# Recognizing a helical surface on an XRE regulator

The target, an XRE family transcriptional regulator from Massilia, presents a largely helical site where charged and nonpolar side chains lie close together. A nanobody must cover the nonpolar surface while compensating polar groups for the water they lose.

Target sequence: MSTTTTDRKFVTIDVNNPAYNVGELLDTVMAKLAVKNDAALSRELGVSPTIVSNIRNVKVALSAAMMIRIHDVADMSITTIRSFLIAPPK

Starting nanobody: QWQLVESGGGLVQAGGSLRLSCTASGFILSASLVGWYRQTAGNEREWVAFITRGGIIDYADSVKGRFTISRDNAKNTVYLQMNSLKPEDTAVYYCAAFSPGGRSDSWGQGTPVTVSS

A model of the two together, with the target as the first chain:
């Protein structure tokens, strides 16, 4: 669940936040889709393996477009996806 | 020896409840992504629920609101509380633990659940 931290502002994704755990997100998607590696995951998501590798290694931030793609392909709610990437509400 | 053992299955009337357990020996289960799956004869295994190392939980739509996954780290055990059971929940239930990056997985032998009408 994405909620405010101190104000009513939207919480933005910060890849440097300790709560940013895109690796666990990708591992969870892989388990849910029953795929065994990032190459297979990239095929399920319809993206190149390089894109998945760059996301996993935090060379690029997970984009909104990729969140929507994960939502559609893995049937994972946006709230759940964001919970891997932002600190839980206080 | 590293093992996962499921338990808690059995025969139950529709509308009833069961609690499945998945206990690890030889490794720390809380350091793993843990999923519950189920399989009926002649079909592929179907994902049911997961709990991540960080405690993030999700469920298949077919079980949301009826099943609850939880973890007891002191017992090295993950539970699946199954309420409001239906005949279509009849299956062999498996737990699985996955290493980071998905490169290895451990599976139990399964615990059968039968829901009679």
């Amino acid at each position: 669940m994405s909620t405010t931290t101190t104000d009513r502002k939207f919480v933005t994704i910060d890849v440097n936040n300790p709560a940013y755990n895109v690796g666990e997100l990708l591992d969870t998607v892989m388990a849910k889709l029953a795929v065994k590696n990032d190459a297979a995951l990239s095929r399920e998501l319809g993206v190149s393996p390089t894109i998945v590798s760059n996301i996993r290694n935090v060379k690029v931030a997970l984009s909104a477009a990729m969140m929507i793609r994960i939502h559609d392909v893995a049937d994972m709610s946006i709230t759940t996806i964001r919970s891997f990437l932002i600190a839980p509400p206080k | 020896q590293w093992q996962l053992v499921e338990s808690g299955g059995g025969l139950v009337q529709a509308g009833g409840s069961l609690r499945l357990s998945c206990t690890a020996s030889g490794f720390i289960l809380s350091a793993s992504l843990v999923g519950w799956y189920r399989q009926t004869a002649g079909n592929e295994r179907e994902w049911v629920a997961f709990i991540t190392r960080g405690g993030i939980i999700d469920y298949a739509d077919s079980v949301k609101g009826r099943f609850t996954i939880s973890r007891d780290n002191a017992k090295n055990t993950v539970y699946l509380q199954m309420n409001s059971l239906k005949p279509e929940d009849t299956a062999v239930y498996y737990c699985a633990a996955f290493s980071p990056g998905g490169r290895s997985d451990s599976w139990g032998q399964g615990t059968p659940v039968t829901v009679s009408s």

All structures and outcomes here are computed predictions, plausible but unverified by measurement. Numbering is sequential along each chain, and substitutions always belong to the binder.

## 1. p.Gly54Ser/p.Ile57Leu/p.Asp58Leu/p.Gly102Tyr

In the binder's CDR2, the Gly54 backbone hydrogen-bonds to target Glu24, Ile57 has no lasting contact, and Asp58 forms a salt bridge with target Lys32. Gly102 in CDR3 grazes target Asp27, Met30 and Lys36. Predicted binding after these substitutions is stronger, making this variant the current lead.

Ser54 adds a side-chain hydrogen bond to target Glu24, Leu58 trades the bridge for packing against target Thr28, Met76 and Thr80, and Tyr102 covers target Met30, Ala31, Val35 and Lys36. Any of these could contribute.

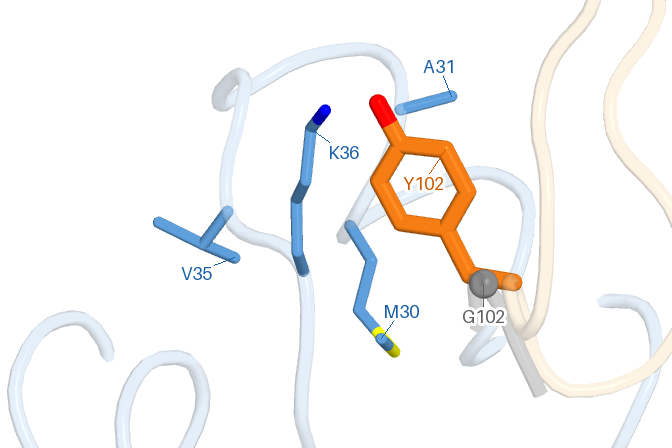
The p.Gly102Tyr substitution, old residue in gray and new in orange, with target Met30, Ala31, Val35 and Lys36 in blue. Throughout, dashed lines are the polar contacts of just the one model drawn; some don't hold up in repeat predictions, and the text doesn't count them.

## 2. p.Ser54Gly/p.Leu58Asp/p.Tyr102Gly/p.Asp105Glu

The residues making those new contacts revert, and CDR3 Asp105, paired with target Lys36, is lengthened. When these changes enter the current lead, modelled binding weakens.

Glu105 keeps its salt bridge and Asp58 regains its own, but they apparently cannot replace the lost hydrogen bonding and packing.

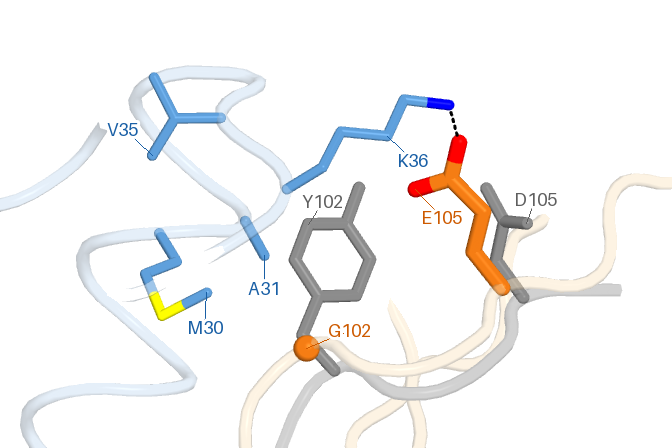
The p.Tyr102Gly/p.Asp105Glu substitutions with target Met30, Ala31, Val35 and Lys36.

## 3. p.Ile56Phe/p.Arg103Lys/p.Ser104Tyr

CDR2 Ile56 rests against target Ser83 and Phe84, while Arg103 and Ser104 in CDR3 have no regular partners. The variant is expected to fall short of the current lead.

Phe56 touches the same residues, and the CDR3 replacements remain unengaged. Binder Leu58 loses contact with target Thr28, a possible cause.

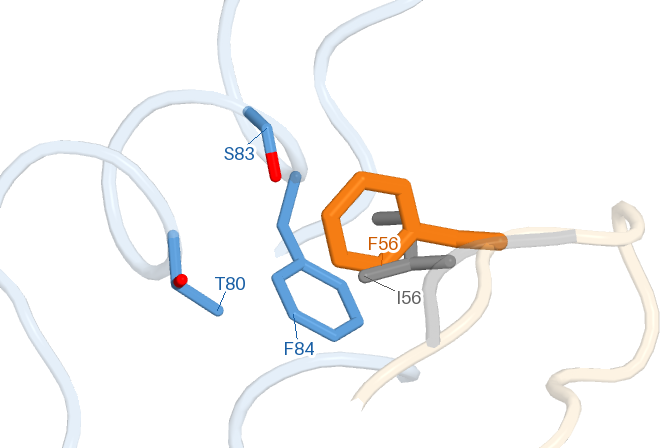
The p.Ile56Phe substitution with target Thr80, Ser83 and Phe84.

## 4. p.Leu58Asp/p.Tyr102Gly/p.Asp105Tyr

Leu58 lies against target Thr28, Met76 and Thr80, Tyr102 covers the patch around target Met30, and Asp105 pairs with target Lys36. With these substitutions, the target is predicted to be held more weakly.

Asp58 recovers its bridge, but neither Gly102 nor Tyr105 engages the target, suggesting a loss of support from CDR3.

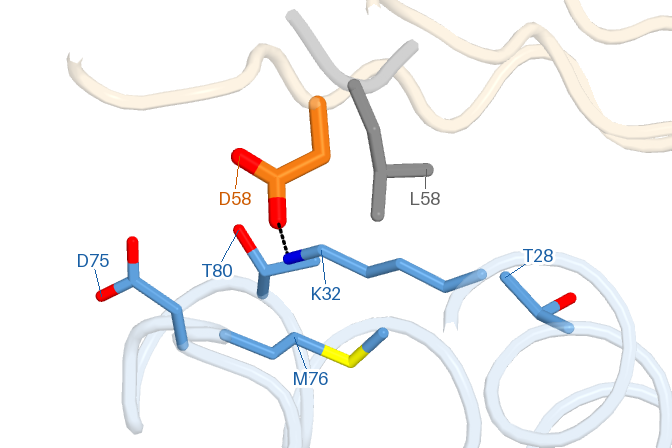
The p.Leu58Asp substitution with target Thr28, Lys32, Asp75, Met76 and Thr80.

## 5. p.Leu29Ala/p.Leu58Asp/p.Ser104Tyr

Leu58, against target Thr28, Met76 and Thr80, now changes alongside the unengaged Leu29 of CDR1 and Ser104. The modelled complex is stabilized, and the variant becomes the current lead.

Asp58 pairs with target Lys32. Ala29 and Tyr104 find no partners, but binder Ser32 and Leu33 now meet target Asp27, while binder Arg53 loosens from target Glu24. Aspartate is thus acceptable at 58, so variants 2 and 4 probably suffer from their other changes.

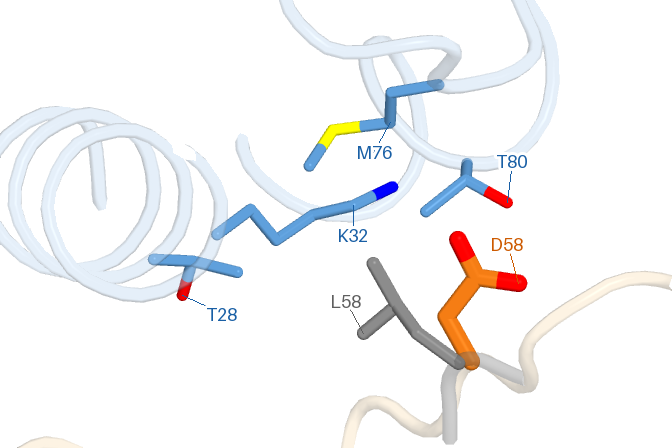
The p.Leu58Asp substitution with target Thr28, Lys32, Met76 and Thr80.

## 6. p.Ser54Gly/p.Pro100Ser/p.Tyr102Gly

Ser54 hydrogen-bonds to target Glu24, CDR3 Pro100 brushes target Asp27, and Tyr102 covers target Met30, Ala31 and Lys36. Predicted binding goes down.

Ser100 stays marginal, Gly54 retains only the backbone bond, and Gly102 scarcely reaches the target. The missing serine hydroxyl and tyrosine ring are both plausible causes.

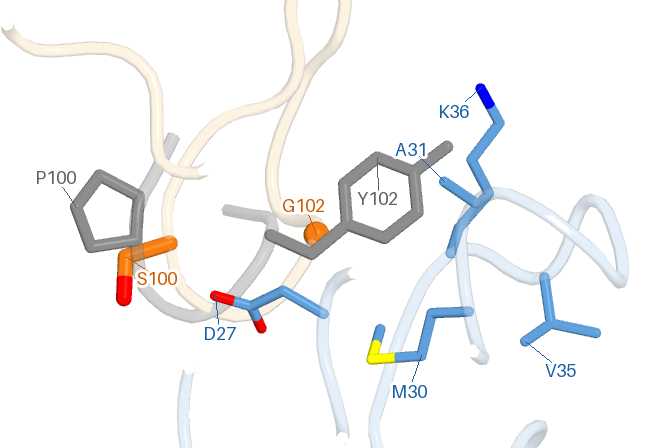
The p.Pro100Ser/p.Tyr102Gly substitutions with target Asp27, Met30, Ala31 and Lys36.

## 7. p.Ser54Lys/p.Phe98Leu/p.Gly101Trp

Ser54 bonds to target Glu24. In CDR3, Phe98 contacts target Ala31 and the Gly101 backbone hydrogen-bonds to target Asp27. Computed binding after these substitutions is far weaker.

No reliable binding arrangement emerges. Bulky replacements for small, hydrogen-bonded residues might obstruct close approach, but this is conjecture.

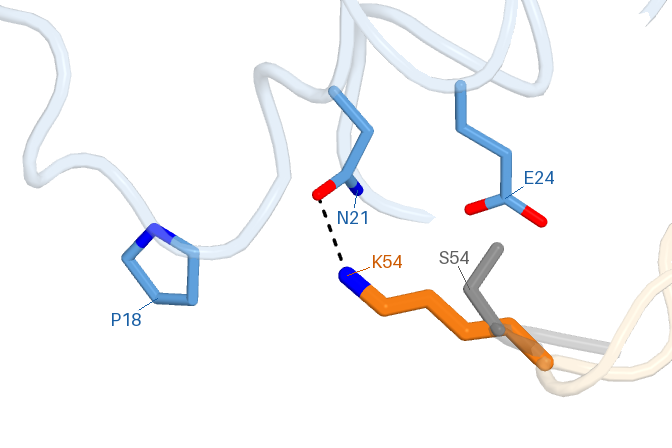
The p.Ser54Lys substitution with target Pro18, Asn21 and Glu24.

## 8. p.Phe50Ile/p.Ile56Phe/p.Arg103Lys

CDR2 Phe50 contacts target Thr28, Lys32 and Met76, Ile56 touches target Phe84, and Arg103 is unengaged. When the substitutions are introduced, predicted binding improves, giving a new current lead.

Ile50 makes only glancing contact, whereas Phe56 spans target Thr28, Thr80 and Phe84. Binder Tyr102 gains hydrogen bonds to the target backbone at Asp27 and Ala31, as framework Tyr37 loses its bond to the latter. Given variant 3, the ring at 56 may depend on its neighbors, perhaps needing a smaller residue at 50.

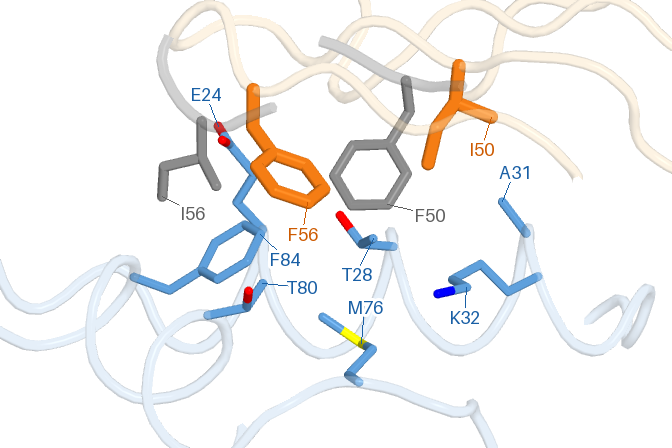
The p.Phe50Ile/p.Ile56Phe substitutions with target Thr28, Lys32, Met76, Thr80 and Phe84.

## 9. p.Phe56Asn/p.Pro100Arg/p.Tyr102Glu

Phe56 and Tyr102 make the contacts just described, and Pro100 skims target Asp27. The variant is expected to bind less well than the current lead.

The binder shifts, Asn56 retains only target Phe84, and Glu102 disengages. Arg100 forms a salt bridge with target Asp38 but approaches the positive target Arg56. Lost aromatic packing and charge repulsion may outweigh the new bridge.

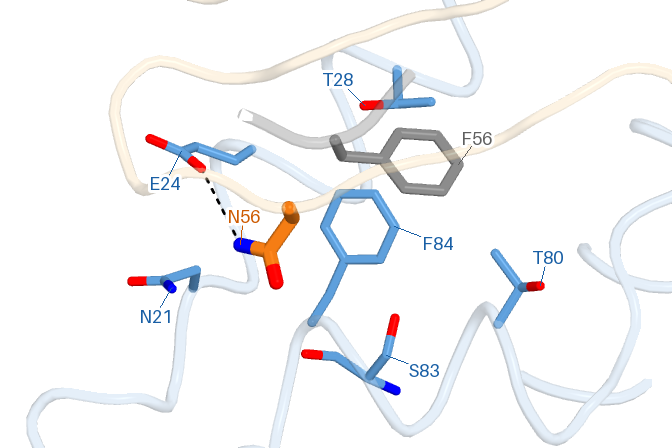
The p.Phe56Asn substitution with target Thr28, Thr80 and Phe84.

## 10. p.Thr52Leu

CDR2 Thr52 sits against target Glu24 and hydrogen-bonds to it. Should leucine be adopted, the target is predicted to be held far more weakly.

The model cannot place the binder with confidence. Here the effect belongs to one substitution: leucine is larger and lacks a hydroxyl, so it probably crowds the carboxylate while denying it a partner.

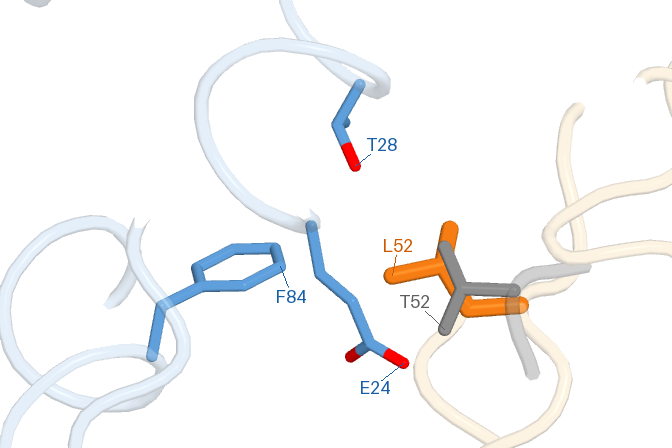
The p.Thr52Leu substitution with target Glu24, Thr28 and Phe84.

## 11. p.Ser32Arg/p.Arg53Tyr/p.Tyr102Ile

CDR1 Ser32 hydrogen-bonds to target Asp27, CDR2 Arg53 grazes target Glu24, and Tyr102 bonds to the target backbone. The modelled complex is destabilized.

Tyr53 contacts target Glu24 and bonds to target Asp27, but Arg32 and Ile102 disengage, and binder Ser54 loses its backbone bond. Hydrophobicity alone appears insufficient to keep position 102 in contact.

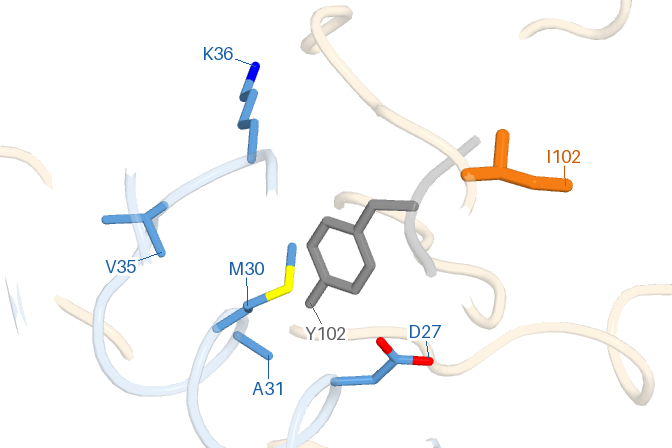
The p.Tyr102Ile substitution with target Asp27, Met30, Ala31 and Lys36.

## 12. p.Val34Thr/p.Ser54Arg/p.Phe56Ile/p.Tyr102Gly

CDR1 Val34 has no lasting contact, Ser54 bonds to target Glu24, and Phe56 and Tyr102 cover the patches around target Phe84 and Met30, respectively. Predicted binding drops.

Thr34 remains unengaged. Arg54 hydrogen-bonds to the backbone of target Ala19 in place of Glu24, Ile56 meets only target Ser83 and Phe84, and Gly102 leaves its patch nearly bare. These losses likely exceed the gain.

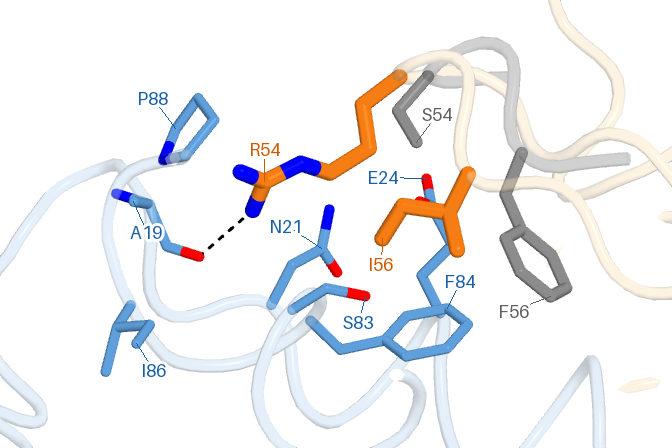
The p.Ser54Arg/p.Phe56Ile substitutions with target Ala19, Glu24, Ser83 and Phe84.

## 13. p.Asp105Ser

Asp105, originally paired with target Lys36, has no persistent contact in the current lead. Predicted binding after the substitution is stronger, and it is carried forward.

Ser105 also has no partner, so the contacts do not explain the gain.

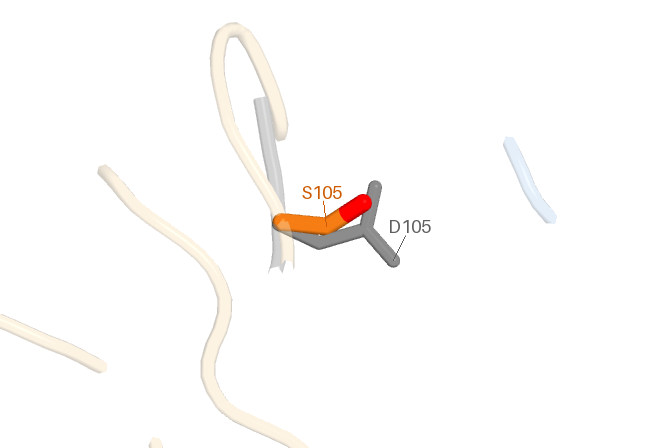
The p.Asp105Ser substitution, with no target residue near enough to draw.

## 14. p.Ile50Phe/p.Phe56Ile/p.Tyr102Gly/p.Tyr104Ser

Ile50 and Phe56 meet around target Thr28, Tyr102 bonds to the target backbone, and Tyr104 is unengaged. When these reversions enter the current lead, computed binding weakens.

The binder shifts. Phe50 reaches target Thr28 and Phe84, Ile56 meets target Ser83 and Phe84, and Gly102 hardly touches. Binder Asp58 trades its salt bridge for a hydrogen bond to target Thr80. The restored ring at 50 seemingly cannot offset the losses.

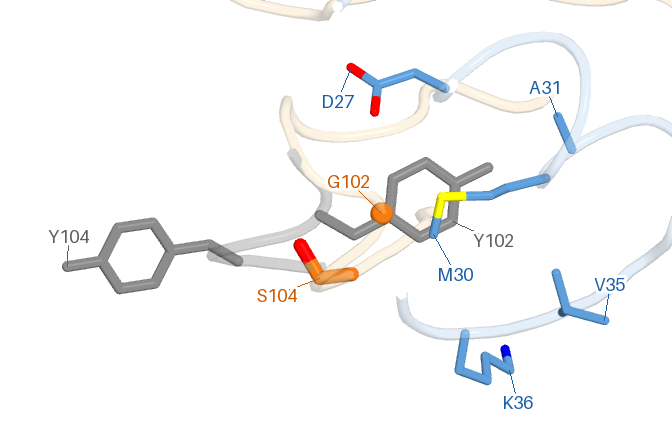
The p.Tyr102Gly/p.Tyr104Ser substitutions with target Asp27, Met30, Ala31 and Lys36.

## 15. p.Thr52Tyr/p.Phe56Leu/p.Tyr102Met

Thr52 bonds to target Glu24, Phe56 spans target Thr28, Thr80 and Phe84, and Tyr102 bonds to the target backbone. The variant is expected to fall far short of the current lead.

In a displaced complex, Tyr52 bonds to target Lys32, Leu56 meets target Thr79 and Thr80, and Met102 packs without hydrogen bonds. Binder Ser54 also releases target Glu24. As in variant 10, bulk at 52 may dislodge CDR2.

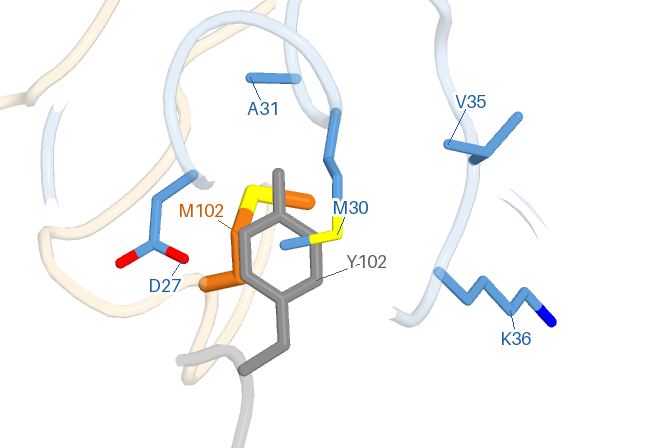
The p.Tyr102Met substitution with target Asp27, Met30, Ala31 and Lys36.

## 16. p.Leu33Gly/p.Ser54Tyr/p.Phe56Leu/p.Asp58Leu

CDR1 Leu33 contacts target Asp27 and Ala31, while Ser54, Phe56 and Asp58 engage target Glu24, the Phe84 patch and Lys32, respectively. With these substitutions, the target is predicted to be held far more weakly.

No dependable complex is obtained. Disturbing packing and polar pairing together is a plausible cause, but no single substitution can be blamed.

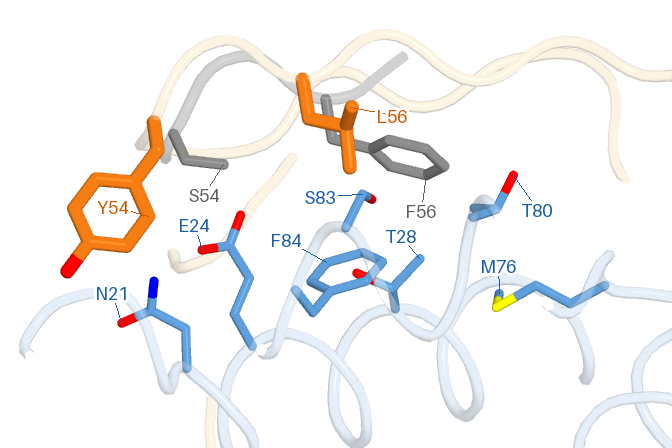
The p.Ser54Tyr/p.Phe56Leu substitutions with target Glu24, Thr28, Thr80 and Phe84.

## What the site asks of a binder

Variant 13 is the best overall, with a confidently modelled interface and far stronger predicted binding than the starting nanobody.

Final sequence: QWQLVESGGGLVQAGGSLRLSCTASGFIASASLVGWYRQTAGNEREWVAIITRSGFLDYADSVKGRFTISRDNAKNTVYLQMNSLKPEDTAVYYCAAFSPGYKYSSWGQGTPVTVSS

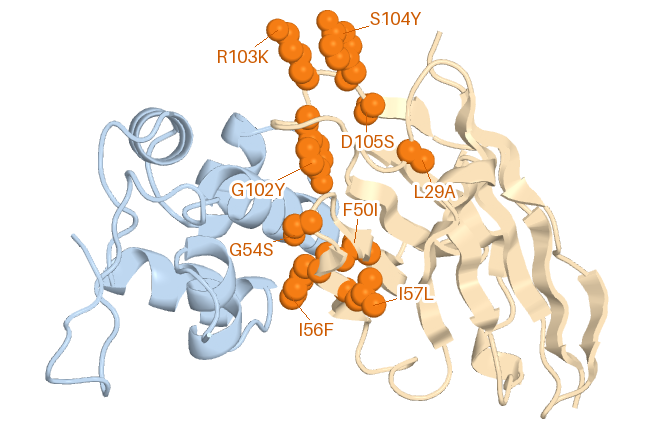
The final complex, target in pale blue and binder in pale orange, with side chains that differ from the start as orange spheres.

The predictions favor small hydroxyl-bearing residues at binder positions 52 and 54, facing target Glu24. They favor tyrosine at 102, which both packs around target Met30 and hydrogen-bonds to the target backbone. Every variant removing it fares worse, though always with other changes. Binder Phe56, accompanied by Ile50, suits the surface formed by target Thr28, Thr80 and Phe84.

Binder Leu33, Tyr37 and Gly101 support the interface along target Asp27 and Ala31, while binder Trp47 and Asp58 meet target Lys32. Serine is preferred to aspartate at binder position 105, for reasons unknown.

The predictions argue against bulk at 52 and, less conclusively, against large residues at 54 or 101, or giving up the rings at 56 and 102 for new polar contacts elsewhere.